Researcher: The target is a YCII-related domain-containing protein from Actinomycetes, possibly just one domain of it: MYVILIDYTSELEDIDSALDAHGIWLNENYAAGRFLASGRREPRTGGVILAANRPREEIEAAVAKDPFALRGLAKHAIVEFHPSRVADDSLAKLFGD

The starting binder is an antibody Fv, with heavy (HC) and light (LC) chains each numbered sequentially: VH: QVQLQQSGAELSKPGASVKMSCKASGYTSTNNVMHWIKQRPGQGLEWIGYIFIKDGFTEYNQNFKDKATLTADKSSSTAYMELSSLTSEDSAVYYCARLGTEKSYWGQGTTLTVSS VL: DIQLTQSPSSLAVSAGDNVTMSCKSSQSLYNFFDGGLLYAWYQQKPGQSPKLLIYWVSNRQSGVPDRFTGSGSGTDFTLTISRVQVEDLAIYYCHQRNAPLTFGGGTKLEIK

Predicted complex (target, then binder):
């Protein structure tokens, strides 16, 4: 699985102008089963995406198509992890380990 | 402090084109977006589109795609809008704006009058 | 495209009255993951550019008096002005940011 960390490197007004396109990109990746959850950071300095257990190359290709990456508005870090403990058996299937 | 200064009023004839400007100041970054909004007399606000001044990337409201052309000069932090094939329906105040979710900055407006 | 329908189109009140105006979206604006409800109110006084009044449904912009209150969820949103002052004479527009960006048709507030 992956945690994708987004750090804004531009003014919020510039981020906000690309936010709808970013949302469309998120929805495409939810529909493809690549993304499981996402949200903004508090305070509003970026975002976090929880990505499914897919080939790293697939996740990297998806991240490269983020409008925030295409417009140079943010930096992305892709952290791979292997869940070893979960709160609930139903979550174990979701996290893939 | 962010300030947006728009070019002066325009008087044009039907069928002509007009180009108006919006100069931005007070930014700490060159990667900035400028929106354009139309307001006809006694009517509401219509979003035209935006441009990223740094790289010239644009997105248009479909209703304005054949009417408006957005350009920019990043060296002067100036955005431009050209309106083509003018009709009386193009008579309006046109605003440039930086539209954030939590802050916005608007120019003073440029009045365009298209008279026959 | 998301359409915003404001009501009433105009109203006239006396100074000190409380007023409520509404805005209805054609689709739910709620977004759990992309920044919540990207919904705003703008104020435009005669001869002036629009000014951001309320953002994120209910957050007042700096310098906006606490008599201005935004609320709502889903498709239904309201702006309430308590103890209306003469300087509140303006057109009020709701605004949403799911592309294409749209504004409501406006509610004109007049003070008798």
């Amino acid at each position: 699985m992956y945690v994708i960390l987004i750090d804004y490197t531009s003014e919020l007004e510039d981020i906000d102008s690309a936010l709808d396109a970013h949302g469309i990109w998120l929805n495409e990746n939810y529909a493809a089963g690549r993304f499981l959850a996402s949200g903004r950071r508090e305070p509003r300095t970026g975002g976090v995406i929880l990505a499914a257990n897919r080939p790293r190359e697939e996740i990297e290709a998806a991240v490269a198509k983020d409008p925030f990456a295409l417009r140079g508005l943010a930096k992305h870090a892709i952290v791979e992890f292997h869940p070893s403990r979960v709160a609930d058996d139903s979550l174990a299937k979701l996290f893939g380990d | 402090q962010v300030q947006l200064q728009q070019s002066g009023a325009e008087l044009s004839k039907p069928g002509a084109s007009v180009k108006m400007s919006c100069k931005a100041s007070g930014y700490t970054s060159t990667n900035n977006v400028m929106h354009w909004i139309k307001q006809r007399p006694g009517q509401g606000l219509e979003w035209i589109g935006y441009i990223f001044i740094k790289d010239g990337f644009t997105e248009y409201n479909q209703n304005f795609k054949d009417k408006a052309t957005l350009t920019a000069d990043k060296s002067s932090s100036t955005a431009y809008m050209e309106l083509s094939s003018l009709t009386s329906e193009d008579s309006a105040v046109y605003y440039c704006a930086r539209l954030g979710t939590e802050k916005s900055y608007w120019g003073q407006g440029t009045t365009l009058t298209v008279s026959s | 495209d998301i359409q915003l329908t404001q009501s009433p189109s105009s109203l006239a009140v006396s100074a000190g009255d409380n007023v409520t105006m509404s805005c209805k979206s054609s689709q739910s604006l709620y977004n759990f993951f992309d920044g919540g409800l990207l919904y705003a109110w703008y104020q435009q006084k005669p001869g002036q550019s629009p000014k951001l009044l309320i953002y994120w449904v209910s957050n007042r912009q700096s310098g906006v008096p606490d008599r201005f209150t935004g609320s709502g969820s889903g498709t239904d949103f309201t702006l309430t002005i308590s103890r209306v002052q003469v300087e509140d004479l303006a057109i009020y527009y709701c605004h949403q940011r799911n592309a294409p960006l749209t504004f409501g048709g406006g509610t004109k507030l007049e003070i008798k």

Where does it sit?

Modeller: Along an acidic helical stretch of the target that includes E13, D14, D16 and D20, flanked by the target's R40, R44 and R71. The HC loops reach E13 to S17, R44 and R71, while the LC loops meet L19, D20, G39 and R40. Every structure and every verdict on binding here is a computed prediction, with nothing measured. Each trial is compared with the working design, the best so far.

Researcher: What happens with HC N31->M, D55->W and T101->Y together?

Modeller: They are expected to reduce affinity sharply. N31 hydrogen-bonds to the backbone of target R71, D55 forms a salt bridge with that arginine, and T101 hydrogen-bonds to target D16 and R44. The variant cannot be placed reliably. Trading small polar groups for bulky ones probably disrupts these links, though no single swap can be blamed.

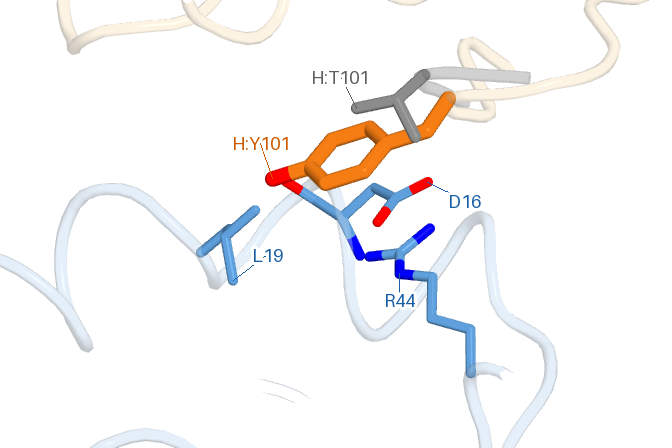
HC T101->Y is laid onto the earlier pose near target D16, L19 and R44, with the old side chain gray, the new one orange and target residues blue. Here and below, any dashes link polar atoms that lie close in one sampled model; the description keeps to bonds found in a majority of the models.

Researcher: And HC V33->T with LC N98->H?

Modeller: That pair is expected to reduce affinity. V33, in CDR-H1, rests against target D14 and S17 and hydrogen-bonds to D14 through its backbone. N98, in CDR-L3, only grazes target D20. The new pose is uncertain, and this trial cannot separate the swaps.

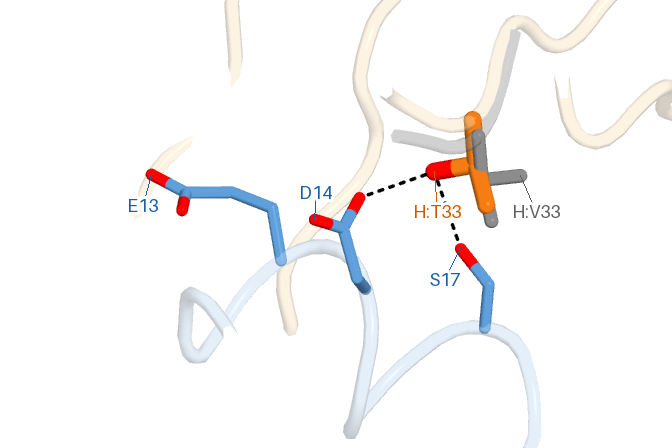
HC V33->T is shown with target E13, D14 and S17.

Researcher: What does LC G35->R do in CDR-L1?

Modeller: It is expected to leave affinity about the same. The glycine just brushes target R40, and the arginine finds no lasting partner. The starting Fv remains the working design.

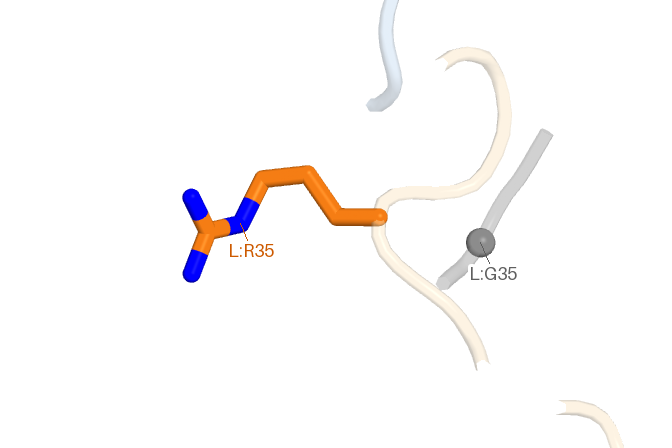
LC G35->R is shown with the old binder laid onto the new pose and no target residue near enough to draw.

Researcher: How about HC G100->N, T101->H and K103->N, all in CDR-H3?

Modeller: Affinity is expected to fall steeply. G100 lies lightly against target E13 and D16, K103 is just within reach of E13, and T101 links D16 and R44. With no dependable pose, I can only suggest that the loop becomes crowded while losing a positive charge beside an acidic surface.

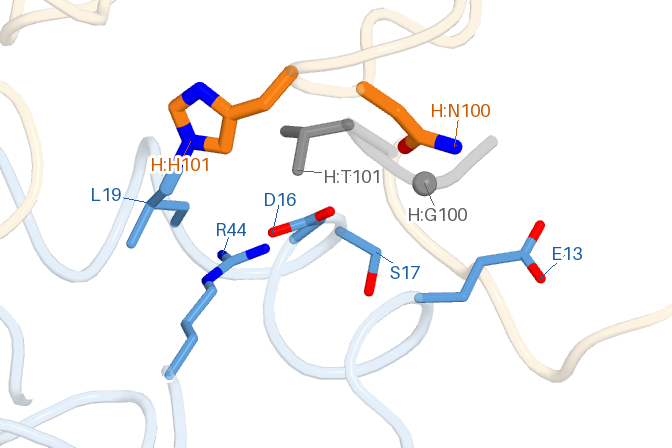
HC T101->H and G100->N are shown with target E13, D16, S17, L19 and R44.

Researcher: Suppose we combine HC F52->L with LC D34->G and R97->I.

Modeller: The combination is expected to reduce affinity greatly. F52, in CDR-H2, lies against target R71 and L73, R97 hydrogen-bonds to the backbone of target D16, and D34 has no stable partner. Losing the ring or that hydrogen bond could matter, but the variant's placement is too doubtful to tell.

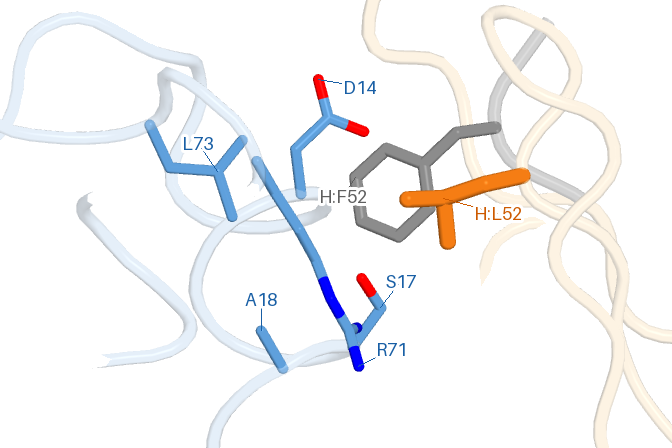
HC F52->L is shown with target D14, S17, A18, R71 and L73.

Researcher: What about LC F33->L, D34->H and A99->P?

Modeller: A large drop in affinity is expected, and no convincing pose emerges. F33 covers target G39, while A99 touches target D20 and hydrogen-bonds to it through the backbone. Proline has no amide hydrogen to donate, and leucine offers less flat surface than phenylalanine. Either could contribute, as could the histidine replacing the unengaged D34.

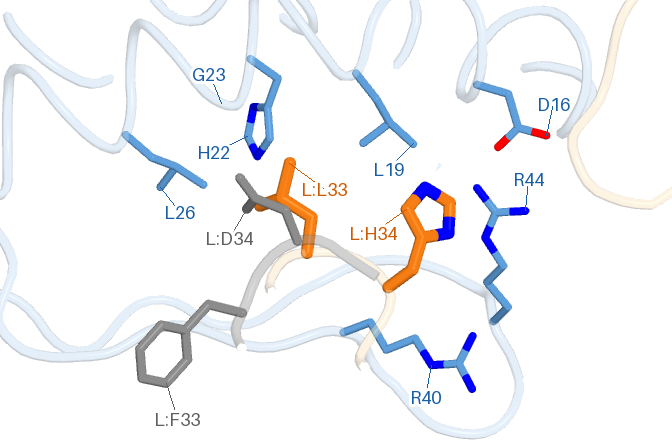
LC F33->L and D34->H are shown with target residues including L19, H22, L26, R40 and R44.

Researcher: And HC N32->F alone?

Modeller: It is expected to reduce affinity severely. This CDR-H1 asparagine hardly meets target D14, so its contacts don't explain the size of the loss. The variant's pose is unresolved, but a large nonpolar ring may fit poorly beside that carboxylate.

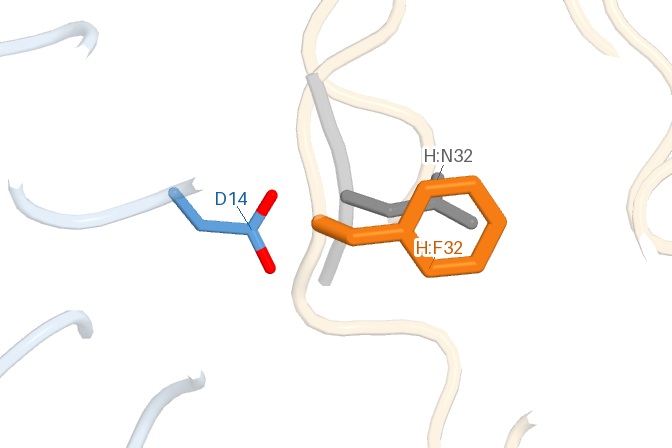
HC N32->F is shown with target D14.

Researcher: What does HC F52->L do by itself?

Modeller: On its own it is expected to reduce affinity, though less than the earlier trio containing it. No trustworthy pose shows the leucine's contacts. I infer that a broad ring covers target R71 and L73 better than a smaller, branched side chain.

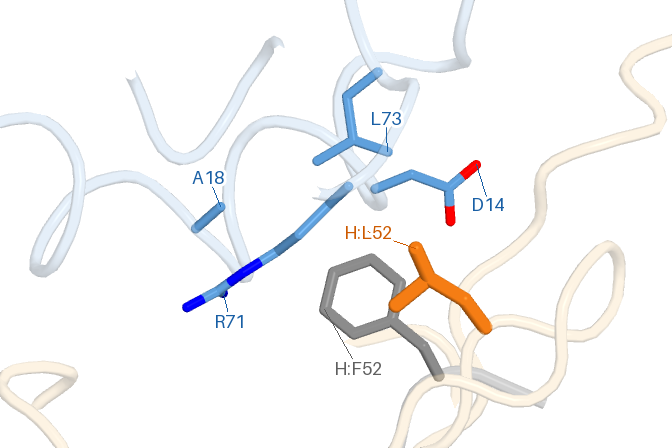
HC F52->L is shown with target D14, A18, R71 and L73.

Researcher: How do HC Y50->W and LC F33->W fare?

Modeller: Together they are expected to lower affinity. Y50 sits against target S17 and F33 against target G39. Both positions stay aromatic, so the larger ring may be awkward at one or both, but the complex is too uncertain to say which.

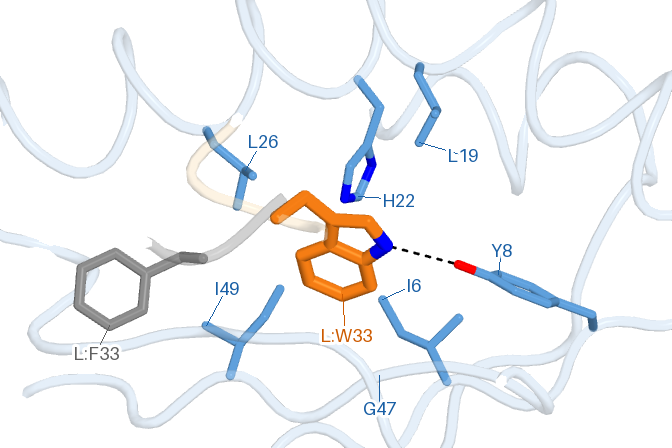
LC F33->W is shown with target residues including Y8, L19, H22, L26 and G47.

Researcher: Take HC F52->L, R98->L and L99->N as a set.

Modeller: That set is expected to reduce affinity heavily, beyond F52->L alone. R98, in CDR-H3, forms salt bridges with target E13 and D14, which leucine cannot do. L99 only skims target E13, D16 and S17. The lost charge is a plausible added cost, although it isn't isolated and the pose is unreliable.

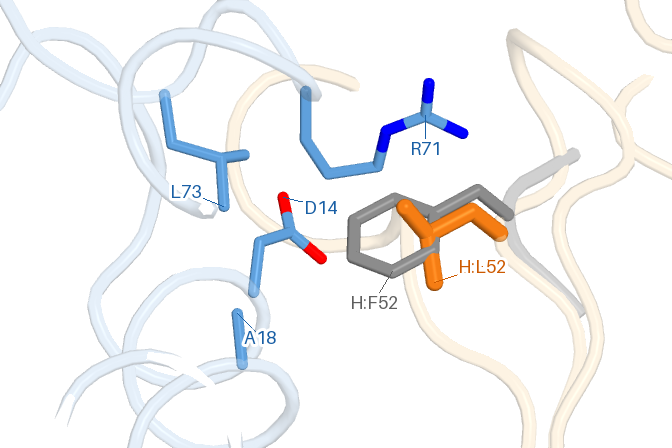
HC F52->L is laid onto the earlier pose beside target D14, A18, R71 and L73.

Researcher: What about HC V33->T without any other swap?

Modeller: Reduced affinity is expected, so this swap could account for the earlier pair's decline. Threonine has nearly valine's shape but replaces a methyl with a hydroxyl. Its placement is unclear, yet the result suggests that the contact with target D14 and S17 favors a nonpolar surface.

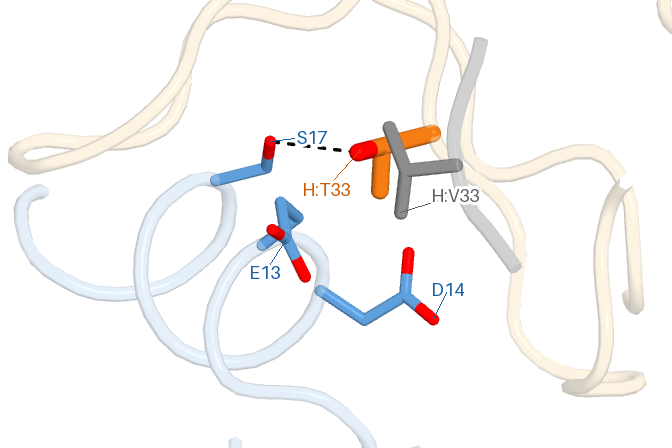
HC V33->T is shown beside target E13, D14 and S17.

Researcher: And LC W56->P, in CDR-L2?

Modeller: This is expected to reduce affinity drastically. The tryptophan lies against target R40, and aromatic faces suit arginine's flat, charged group. Proline removes that face and constrains the backbone, either of which might explain why no clear pose appears.

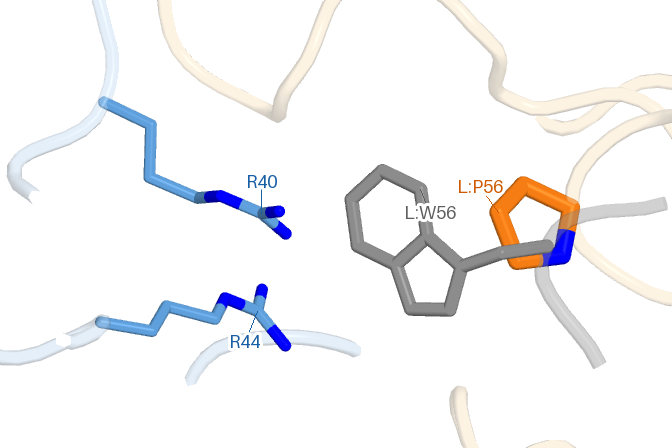
LC W56->P is shown with target R40 and R44.

Researcher: What comes of HC F52->W with K103->R?

Modeller: They are expected to enhance affinity, and this variant becomes the working design. W52 keeps the contacts with target R71 and L73 and extends to D14. Where the lysine scarcely reached target E13, R103 forms salt bridges with E11 and E13. HC N32 also gains a hydrogen bond to target D14, while LC A99 loses its backbone bond to target D20. Wider ring coverage and better charge pairing both look helpful, but the credit cannot be divided.

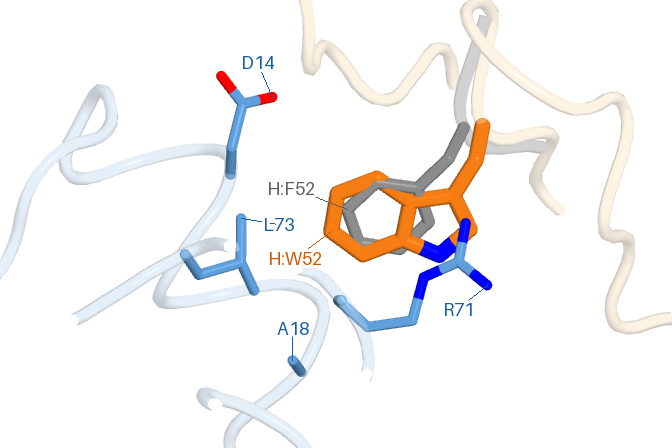
HC F52->W is shown with target D14, A18, R71 and L73.

Researcher: On that background, what does LC D34->E do?

Modeller: It is expected to reduce affinity, so it isn't kept. Unlike the unengaged aspartate, the longer glutamate touches target L19, forms salt bridges with R40 and R44, and makes a backbone hydrogen bond to R40. However, HC T101 and E102 lose their links to target R44, and T101 no longer packs against target D16. The new contacts may come at CDR-H3's expense.

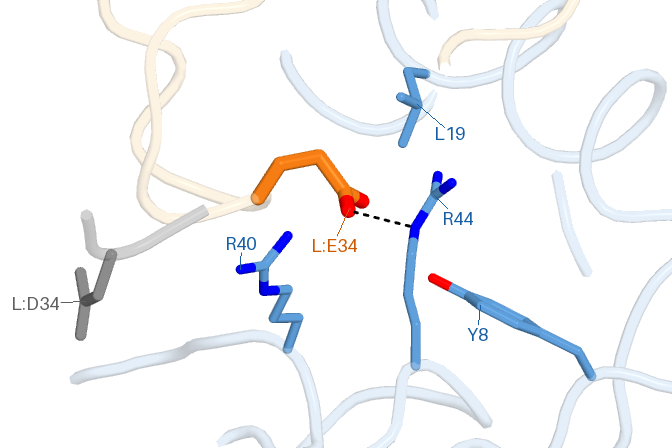
LC D34->E is shown near target Y8, L19, R40 and R44, with the old binder laid onto the new pose.

Researcher: How about HC W52->R and T101->K?

Modeller: Affinity is expected to be much reduced. W52 spreads over target D14, R71 and L73, and T101 bonds to target D16 and R44. Each swap would put a positive charge near a target arginine, so repulsion is plausible, though there is no credible pose to confirm it.

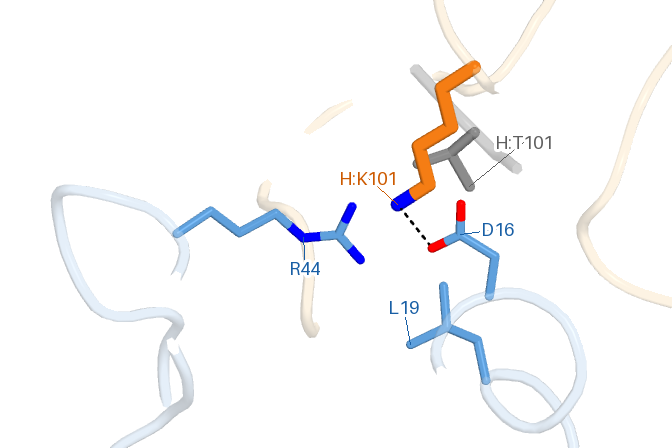
HC T101->K is shown with target D16, L19 and R44.

Researcher: And HC W52->K alone?

Modeller: That is expected to reduce affinity substantially, again without a settled pose. Lysine gives up the ring's contact with target D14, R71 and L73 and brings a like charge toward R71. Alongside the leucine result, this suggests the position prefers an aromatic side chain.

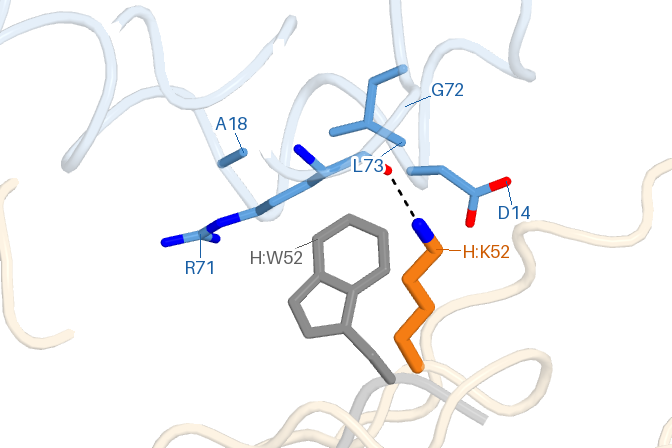
HC W52->K is shown with target D14, A18, R71, G72 and L73.

Researcher: What if LC D34->E comes with LC N98->H and A99->L?

Modeller: The trio is expected to enhance affinity and becomes the working design. H98 hydrogen-bonds to target D20, which the asparagine only grazed, and L99 packs against D20 and restores the backbone bond. E34 engages target L19, R40 and R44, while LC F33 gains contacts with target G39, R40 and G47. HC T101 again loosens its hold, and LC R97 loses its bond to target D16, but HC E102 keeps its salt bridge. Since D34->E alone was unfavorable, one or both CDR-L3 swaps probably tip the balance.

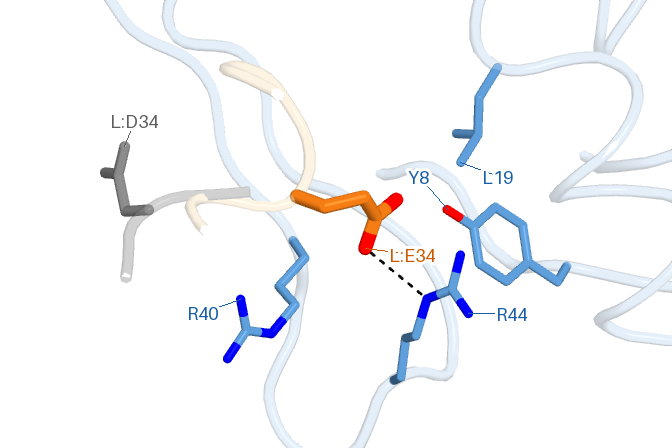
LC D34->E is drawn with target Y8, L19, R40 and R44, with the old binder laid onto the new pose.

Researcher: What does LC R97->F do from there?

Modeller: It is expected to enhance affinity, and it joins the working design. By now the arginine makes only glancing contact with target D16, S17 and D20. Phenylalanine packs against D16, HC T101 regains its packing on target D16 and its hydrogen bond to R44, and LC F33 reaches target S38. Even beside acidic residues, a well-seated ring can apparently serve better than a loosely paired charge.

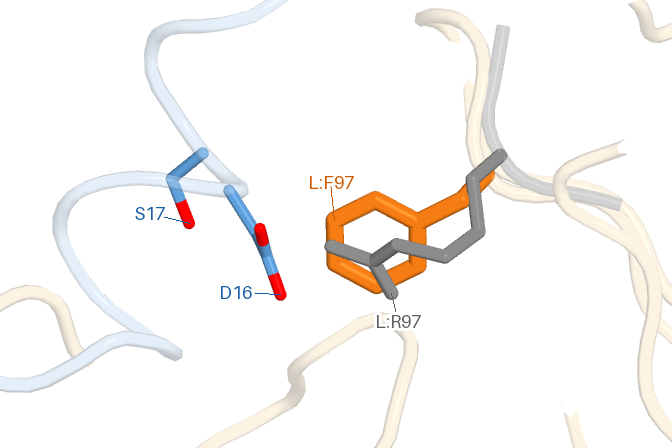
LC R97->F is shown with target D16 and S17.

Researcher: Which design is best overall?

Modeller: The one carrying HC F52->W and K103->R with LC D34->E, R97->F, N98->H and A99->L. It is expected to enhance affinity greatly over the start, and its interface is predicted with confidence. Its sequence is: VH: QVQLQQSGAELSKPGASVKMSCKASGYTSTNNVMHWIKQRPGQGLEWIGYIWIKDGFTEYNQNFKDKATLTADKSSSTAYMELSSLTSEDSAVYYCARLGTERSYWGQGTTLTVSS VL: DIQLTQSPSSLAVSAGDNVTMSCKSSQSLYNFFEGGLLYAWYQQKPGQSPKLLIYWVSNRQSGVPDRFTGSGSGTDFTLTISRVQVEDLAIYYCHQFHLPLTFGGGTKLEIK

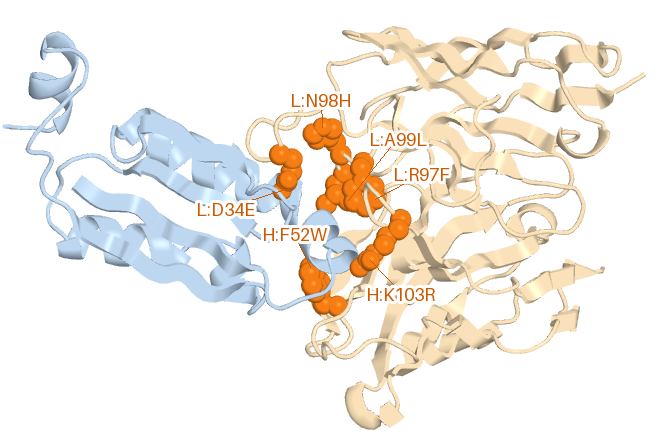
The whole final complex is shown with the target pale blue, the binder pale orange and side chains that differ from the start as orange spheres.

Researcher: So what does this target want from a binder?

Modeller: The predictions favor charges placed where they can pair. Arginines at HC 98 and 103 cover the target's acidic patch of E11, E13 and D14. Acidic HC D55 meets target R71, and HC E102 meets target R44. LC E34 also meets R44, but is favored only in company with the CDR-L3 swaps.

They also favor aromatic faces: HC W52 on target R71 and L73, LC W56 on target R40, LC F33 around target G39 and LC F97 on target D16. Between these sit nonpolar HC V33 and the hydrogen-bonding HC N31, H35 and T101, with LC H98 and the backbone of LC L99 holding target D20.

On these predictions, avoid leucine or lysine at HC 52, threonine at HC 33, phenylalanine at HC 32 and proline at LC 56. Larger replacements for HC T101 also look risky, though they appear only in combinations. Finally, be wary of any new contact that displaces CDR-H3 from target D16 and R44.